# Designing a minibinder against a ProQ/FINO family protein

This site on a ProQ/FINO family protein from the Rhizobium/Agrobacterium group posed a mixed chemical problem. Positively charged arginines lay among aromatic and aliphatic side chains, and much of the surface was loop. A binder had to cover the nonpolar groups without leaving charges or backbone polar groups cut off from both water and a partner. All structures and effects on binding described here were computed, not measured.

Target sequence, possibly one domain of the protein: MTKPWTVSRGPIVAADIDIHKAEAINALLVRPIGILPGKLGDHIRPFAIGLFEEIRALLKPDVGVTTLRRTVAAFVHSRRYYFASAQPDSFRHDIDGRQLEPVSDDDRVTAQNRFLTVEQ

Starting binder, 91 residues: SSSSSSSSSERAARLEAKAEAAVAKKGKGGISDNLYEAFLKEGEAAKRQGSQEFLYFMFDVQYILLNLKDEGRISKSDAKEVIKRLLERAQ

Backbone model:
């Protein structure tokens, strides 16, 4: 079993592609949510467990849940998201971007392994 | 000298510097060849330390390559080729 990453690379800054993915999520919602990066310099912040259900509650009336799920997946299954989640000092965040509990060791190893295998 | 320093942290800094030099190189070899050569000795050293250290090395390399790709400085195929060659070498 792979050991979790032990050396922090500091806050993981969103690239332009991550900001575009975040914008696509916010475009489906009745209001933007604070956890998502919105501009250059913003960080990738791992989502709290169960955050999808809170995001779904903000879905515009004419937007389907399948569309939201696919759009959120593009952001949380990205290589930078996995890299951010795998950091030894990674934390979960609420919908407003406030820090909650640390990402568990098991989830950090999972993110590390997914980062190493995701090439697209 | 600090013996308690993580060699992984120092390796990441060296890898970034070597990658920048490899990308800046003009007229010689392809970009994937330059990057592979830049990472090769660090990869061999990490592998000699054990499979865990080699995974940490690959973690750092793949993050560096991801950033170069997203900045438009290398192609996706260049990044994939470097990773493939490093993995094959570590066999």
């Amino acid at each position: 079993m792979t050991k979790p990453w032990t050396v922090s690379r500091g806050p993981i800054v969103a690239a332009d592609i991550d900001i575009h993915k975040a914008e696509a999520i916010n475009a489906l919602l009745v209001r933007p949510i604070g956890i998502l990066p919105g501009k250059l310099g913003d960080h990738i912040r791992p989502f709290a467990i169960g955050l999808f259900e809170e995001i779904r509650a903000l879905l515009k009336p004419d937007v389907g849940v399948t569309t939201l799920r696919r759009t959120v997946a593009a952001f949380v299954h990205s290589r930078r998201y996995y890299f951010a989640s795998a950091q030894p000092d990674s934390f979960r965040h609420d919908i407003d971007g406030r820090q909650l509990e640390p990402v568990s060791d098991d989830d950090r190893v999972t993110a590390q392994n997914r980062f190493l295998t995701v090439e697209q | 000298s600090s013996s308690s320093s993580s060699s992984s942290s120092e390796r990441a800094a060296r890898l970034e510097a070597k990658a920048e030099a490899a990308v800046a190189k003009k007229g010689k070899g392809g970009i994937s060849d330059n990057l592979y050569e830049a990472f090769l000795k660090e990869g061999e050293a990490a592998k000699r330390q054990g499979s865990q250290e080699f995974l940490y090395f690959m973690f750092d390399v793949q993050y560096i390559l991801l950033n170069l790709k997203d900045e438009g400085r290398i192609s996706k195929s260049d990044a994939k080729e470097v990773i493939k060659r490093l993995l094959e070498r570590a066999q």

The starting binder engaged mainly through helix 3. Its Y56, F59 and Y63 lay against a nonpolar surface that included target W5 and F83. Binder D60 paired with target R9, while binder Q62, L66, N67 and D70 gathered around target R79 and R80. Each variant was made from the running best, initially this design.

## A12V

A12V, in binder helix 1, ranked far lower than the starting design. The alanine had only grazed target R9, and with valine the binder could not be placed reliably. A β-branched residue may have disturbed the helix or its packing, but so faint a contact did not explain the drop.

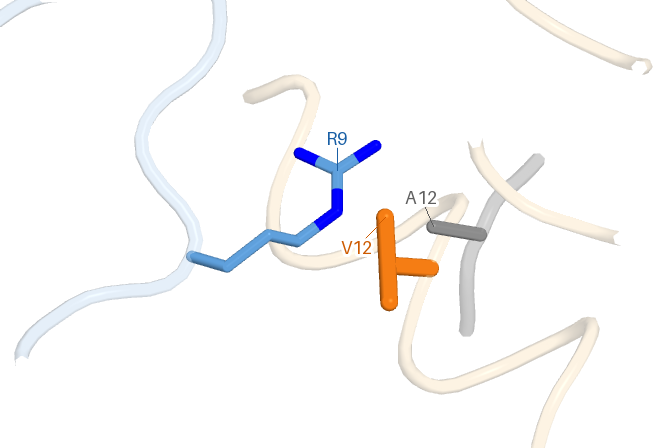
A12V near target R9, with the old side chain in gray, the new one in orange and the target residue in blue. Each close-up shows one of several predicted models, with close polar atoms joined by dashes; the text counts only contacts that most of the models share.

## Y63L

Y63L, in helix 3, was predicted to be highly damaging. The tyrosine had rested against target F83, whereas the leucine variant had no dependable binding arrangement. Leucine is hydrophobic but shorter and lacks a flat ring, which suggested that nonpolar character alone was insufficient here.

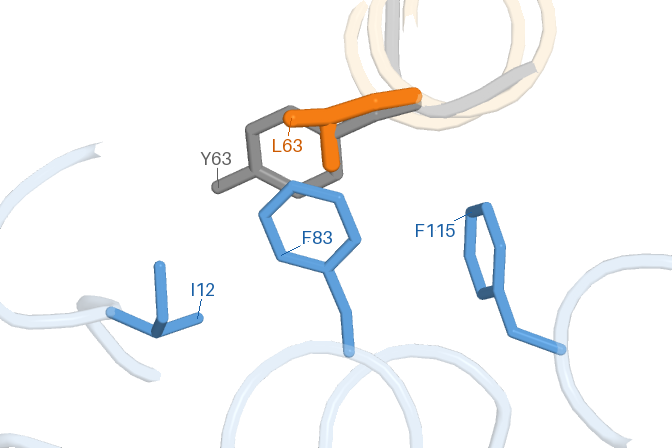
Y63L laid onto the earlier design's pose, with target I12, F83 and F115.

## L66F

With L66F, the modelled interaction became much weaker. The helix 3 leucine had lain against target R79 and R80, and its replacement left the pose uncertain. Arginine offers a nonpolar stem for packing, and a rigid ring may have been too bulky for the space beside these stems.

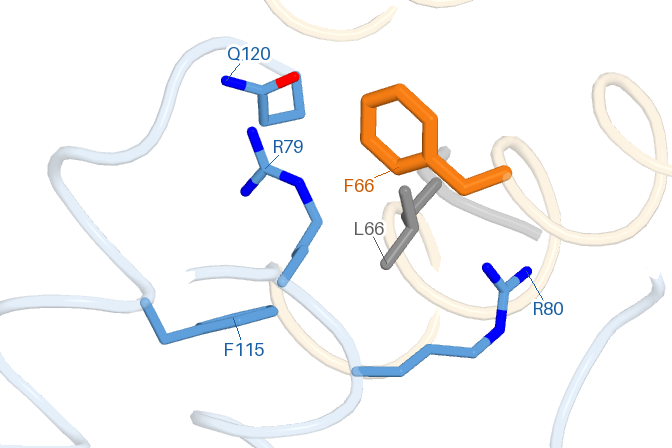
L66F with target R79, R80, F115 and Q120.

## A79E

A79E, in binder helix 4, ranked far higher and became the running best. The alanine had made no consistent contact, but the glutamate formed a salt bridge with the target's R79, which happened to share its number. The added length and negative charge probably let helix 4 grip an arginine that helix 3 already touched.

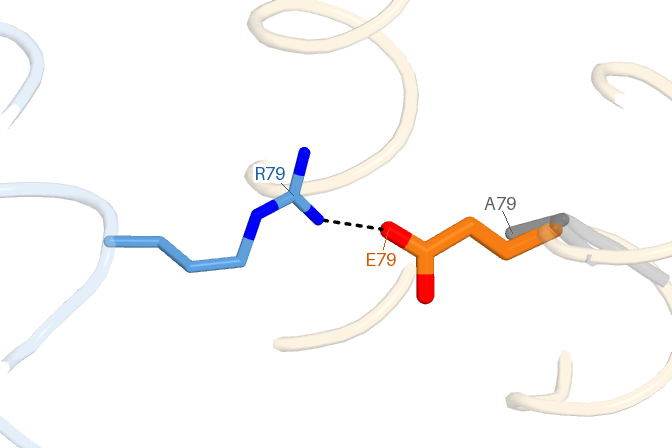
Binder A79E beside target R79.

## Q62R+L87A

Q62R+L87A was expected to hurt binding relative to the A79E design. In that design, Q62 of helix 3 hydrogen-bonded to target R79 and the T117 backbone while lying against F115, L116 and T117. Arginine kept the F115 and L116 contacts and bonded to the L116 backbone, but lost the links to R79 and T117.

In helix 4, shortening L87 removed its contact with target V118. Binder K69 also came close to the like-charged target R79. Both lost packing and repulsion could have contributed, so neither edit could be blamed alone.

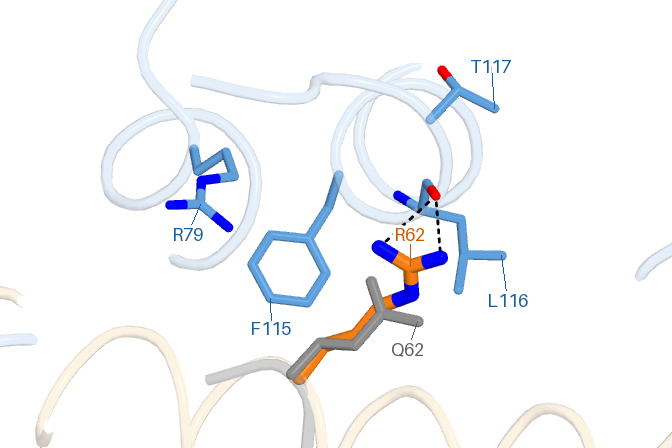
Q62R with target R79, F115, L116 and T117.

## Q62M+E79D

The Q62M+E79D variant ranked far lower than the running best. Methionine still lay against target F115 and L116 but made none of glutamine's hydrogen bonds. Aspartate, a carbon shorter than glutamate, scarcely reached target R79. That arginine thus lost polar partners on both helices, a plausible cause that a new hydrogen bond from binder S8 to target R9 did not offset.

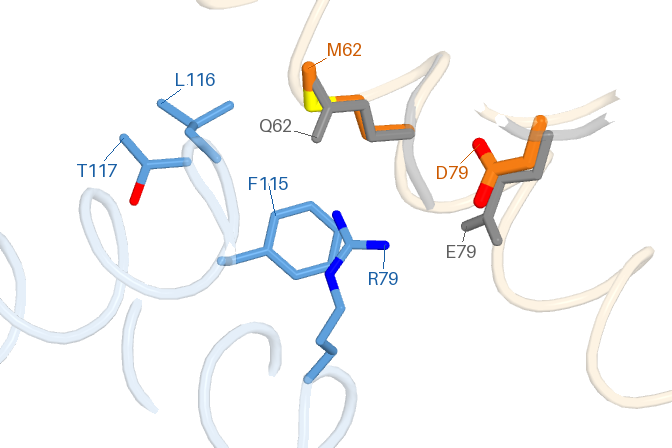
Binder Q62M+E79D with target R79, F115, L116 and T117.

## Y63N

Y63N was expected to hurt binding severely. The tyrosine's contact with target F83 gave way to a hydrogen bond from asparagine to target R80, and the binder adopted a different pose. The new bond apparently could not replace the ring's role in seating helix 3.

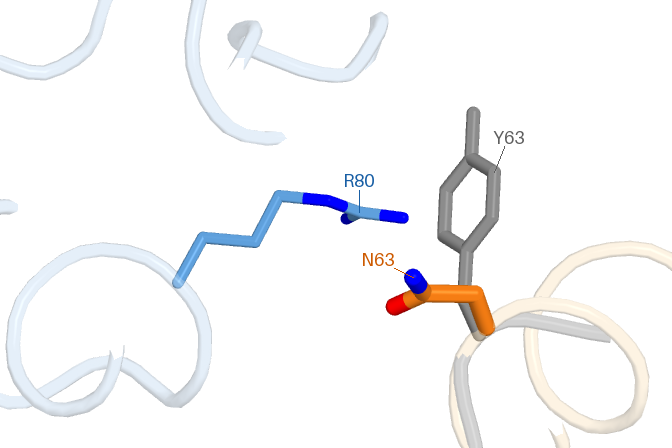
Y63N with target R80, the old binder laid onto the new pose.

## L66R

L66R made the modelled interaction far weaker. Leucine had fitted against target R79 and R80, but no convincing complex emerged with arginine. The likely reason was a longer, positively charged side chain placed directly beside target residues of the same charge.

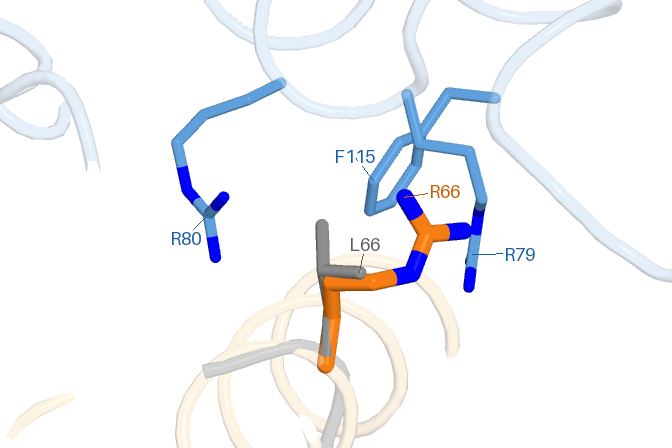
L66R laid onto the earlier design's pose, with target R79, R80 and F115.

## Y56E+N67H

Y56E+N67H, both in helix 3, was predicted to be very damaging. Binder Y56 had lain against target W5 and hydrogen-bonded to the P4 backbone, and glutamate exchanged these contacts for a salt bridge with target R9. Histidine only brushed target R80, to which binder N67 had hydrogen-bonded. Binder Q52 also let go of target K3. The combined losses seemed to outweigh the new charge pair, though each edit's share was unknown.

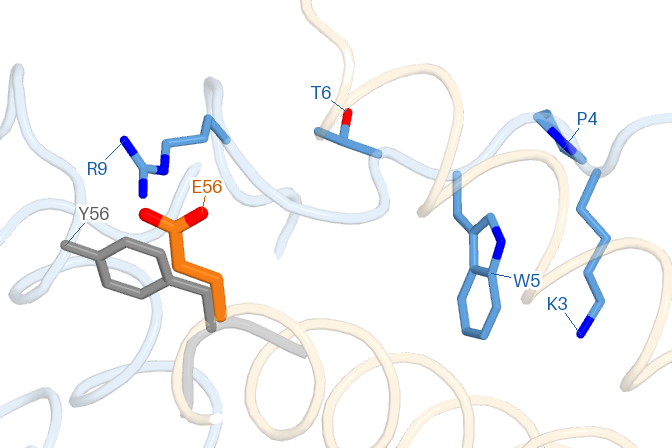
Y56E with target K3, P4, W5, T6 and R9.

## S9E

S9E, in helix 1, was predicted to be tolerated, ranking about level with the running best, and was not carried forward. Serine had skimmed target R9, and glutamate merely skimmed target V7. No salt bridge formed, so placing an acid in an arginine's neighborhood was evidently not enough to pair them.

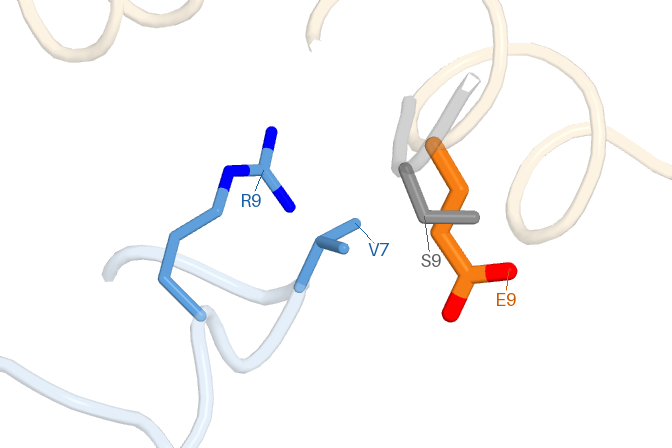
Binder S9E with target V7 and R9.

## D70V+E79R

Combining the binder edits D70V+E79R greatly weakened the modelled interaction. Binder D70 and E79 had formed salt bridges with target R80 and R79, respectively, and without them the binder's placement was unreliable. Removing one negative charge and reversing the other probably turned an attractive surface into a repulsive one.

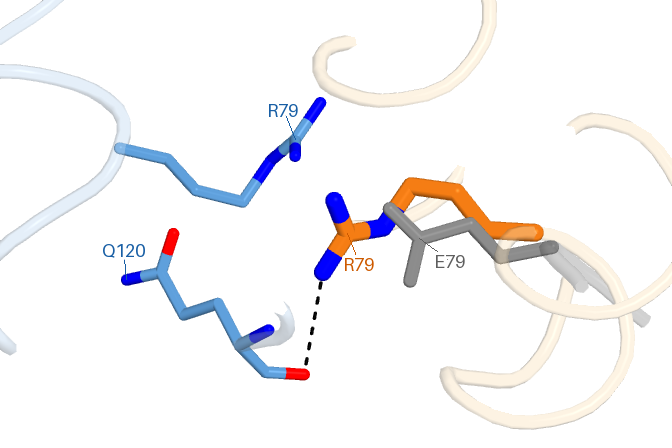
Binder E79R with target R79 and Q120.

## D70Y

D70Y also ranked far lower. It removed the helix 3 acid that paired with target R80, and no trustworthy pose remained. Because binder E79 was intact, this variant showed that position 70 mattered in its own right, probably through its charge, although tyrosine's bulk could have added to the harm.

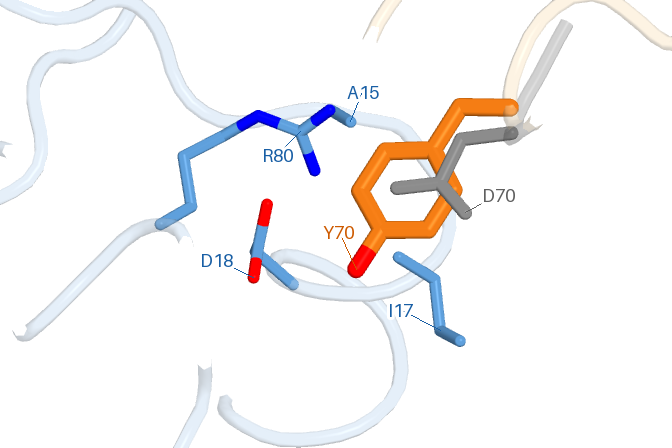
D70Y laid onto the earlier design's pose, with target A15, I17, D18 and R80.

## Q62F

A large loss of binding was predicted for Q62F. Like methionine, phenylalanine kept contact with target F115 and L116 but gave up the hydrogen bonds to target R79 and the T117 backbone. With no second edit involved, this was the clearest sign that the position needed a polar amide despite its hydrophobic neighbors.

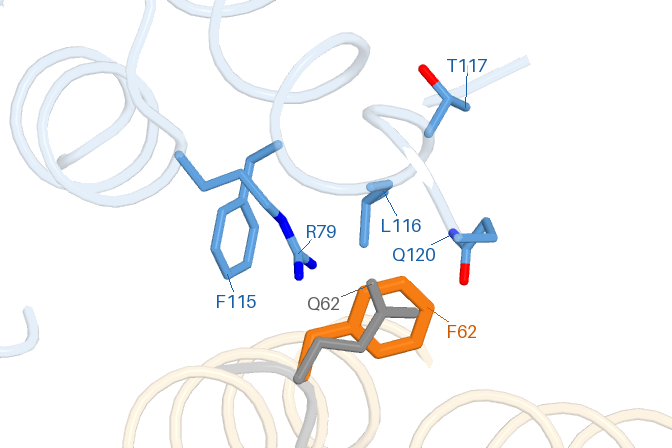
Q62F with target R79, F115, L116, T117 and Q120.

## S8R+F59R

S8R+F59R was expected to help binding, and both edits joined A79E in the running best. In helix 1, binder R8 settled against target V7, which serine had hardly touched. In helix 3, F59 had contacted target W5, F83, A86, Q112, F115 and L116. Arginine retained only W5 and F83 but added a hydrogen bond to the target's V7 backbone.

Nearby, binder Y56 left the target's P4 backbone, hydrogen-bonded to the side chain and backbone of target T6, and met V7. Binder Q52 lost target K3. Arginine can lie against aromatic rings while donating hydrogen bonds, which may have suited this loop, but neither edit was tested alone.

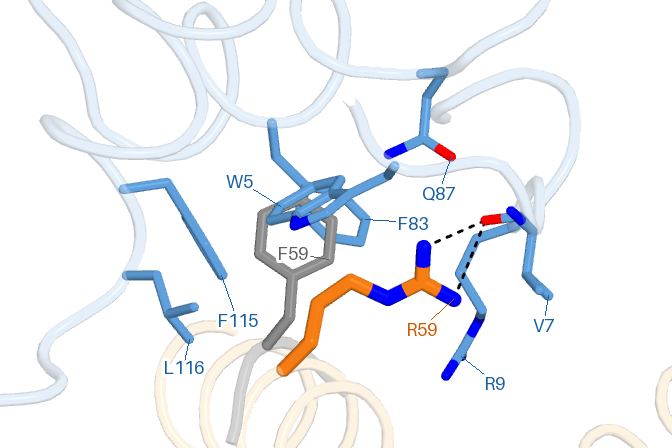
F59R with target W5, V7, R9, F83, Q87, F115 and L116.

## R59Q+D70T

Against the new running best, R59Q+D70T ranked far lower. Binder R59 had engaged target W5, F83 and the V7 backbone, and binder D70 had paired with target R80. The variant could not be positioned with confidence. Shorter reach at 59 and lost charge at 70 were both plausible causes.

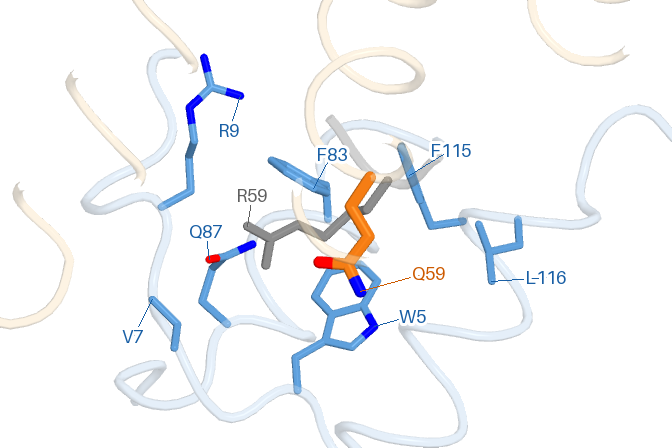
R59Q with target W5, V7, R9, F83, Q87, F115 and L116.

## A12Q

A12Q weakened the modelled interaction. Glutamine made fuller contact with target R9 than alanine had, but elsewhere binder L55 lost target L116, and binder Q62 lost its packing and backbone hydrogen bond with target T117. A larger side chain on helix 1 may have shifted the fit at the expense of these contacts.

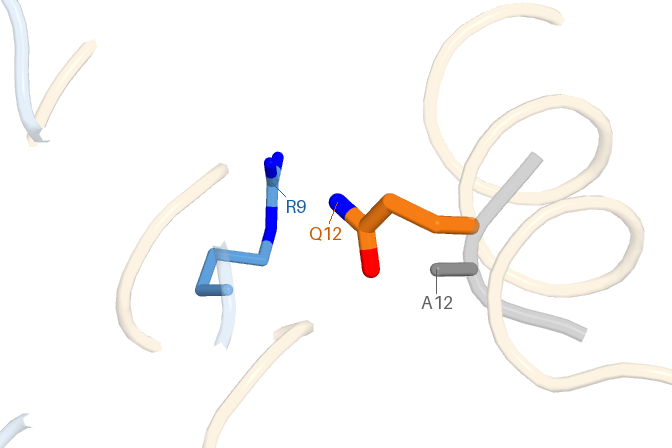
A12Q beside target R9.

## R59N

R59N was predicted to be strongly damaging. Asparagine still touched target W5 but lost F83 and the hydrogen bond to the V7 backbone. Binder R8 picked up a bond to that backbone, while binder L55 lost target L116 and binder Q62 stopped packing against L116 and T117. Since both phenylalanine and arginine had spanned target W5 and F83, asparagine was probably too short.

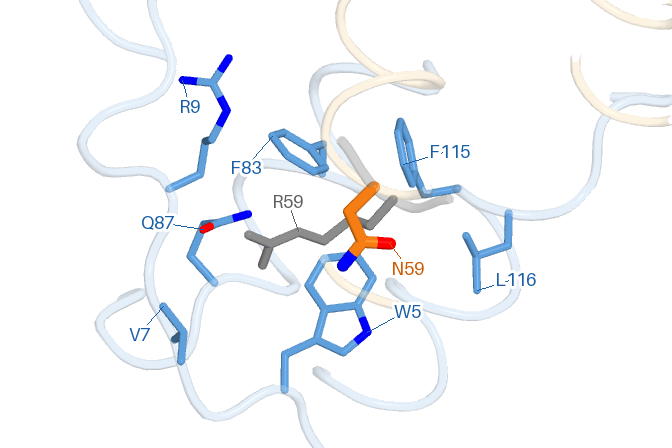
R59N with target W5, V7, R9, F83, Q87, F115 and L116.

## Y63N in the S8R+F59R background

Tried in this background, Y63N again ranked far lower. The tyrosine here lay against target R9, I12 and F83, of which asparagine kept only F83. Binder L55 lost its packing with target L116, as did binder Q62 and L87 with target T117. New contacts from binder Y56 to the target's V7 backbone and from binder D70 to target I17 did not compensate, suggesting that the ring supported the wider interface.

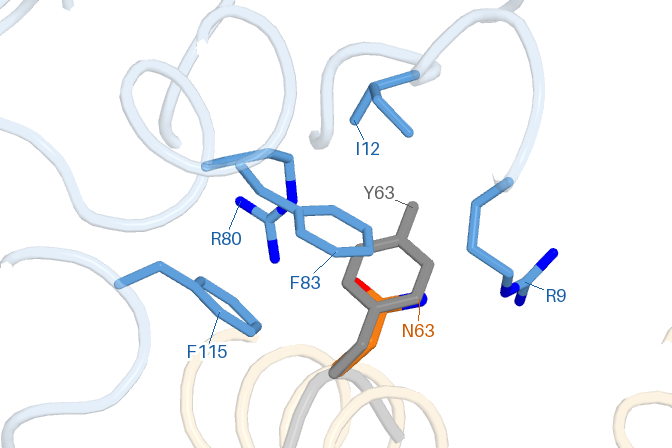
Y63N with target R9, I12, R80, F83 and F115.

## Y63T

Y63T was expected to hurt binding greatly. With threonine replacing the ring that had covered target R9, I12 and F83, no reliable pose was found. Threonine is small and less favorable in helices, and like leucine and asparagine it probably could not fill the tyrosine's space.

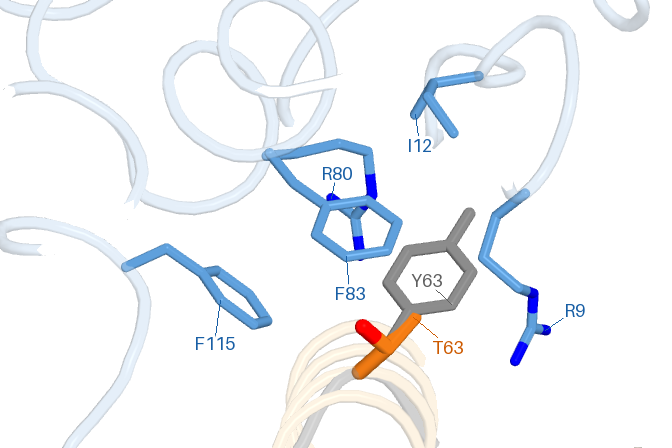
Y63T laid onto the earlier design's pose, with target R9, I12, R80, F83 and F115.

## S8R+F59R+A79E

The best design overall carried S8R+F59R+A79E. It ranked far higher than the start, and its interface was predicted with confidence.

Final binder sequence: SSSSSSSRSERAARLEAKAEAAVAKKGKGGISDNLYEAFLKEGEAAKRQGSQEFLYFMRDVQYILLNLKDEGRISKSDEKEVIKRLLERAQ

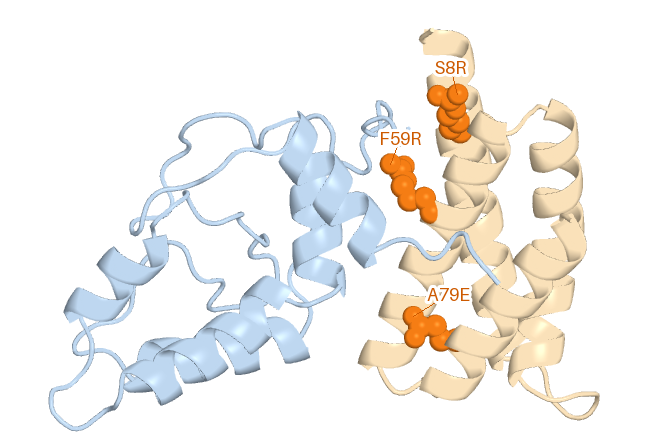
The final complex, with the target in pale blue, the binder in pale orange and the side chains of S8R+F59R+A79E as orange spheres.

The predictions favored a binder with acids placed to reach the target's arginines. Glutamate at binder position 79, paired with target R79, gave the largest gain, and aspartate at 70 served target R80. Binder E16 and D60 paired with target R9, though neither was varied.

Along binder helix 3, the predictions favored tyrosine at 63 against target F83, glutamine at 62 to link target R79 with the T117 backbone, and leucine at 66 beside target R79 and R80. Position 59 appeared to need a side chain large enough to span target W5 and F83, with arginine ranking highest when accompanied by binder R8. Binder Y56 and N67 also looked worth keeping, although they were only changed together.

The changes to avoid, by these predictions, were shrinking binder positions 59 or 63, making 62 hydrophobic, putting a ring or positive charge at 66, removing the acids facing target R79 and R80, and enlarging binder A12.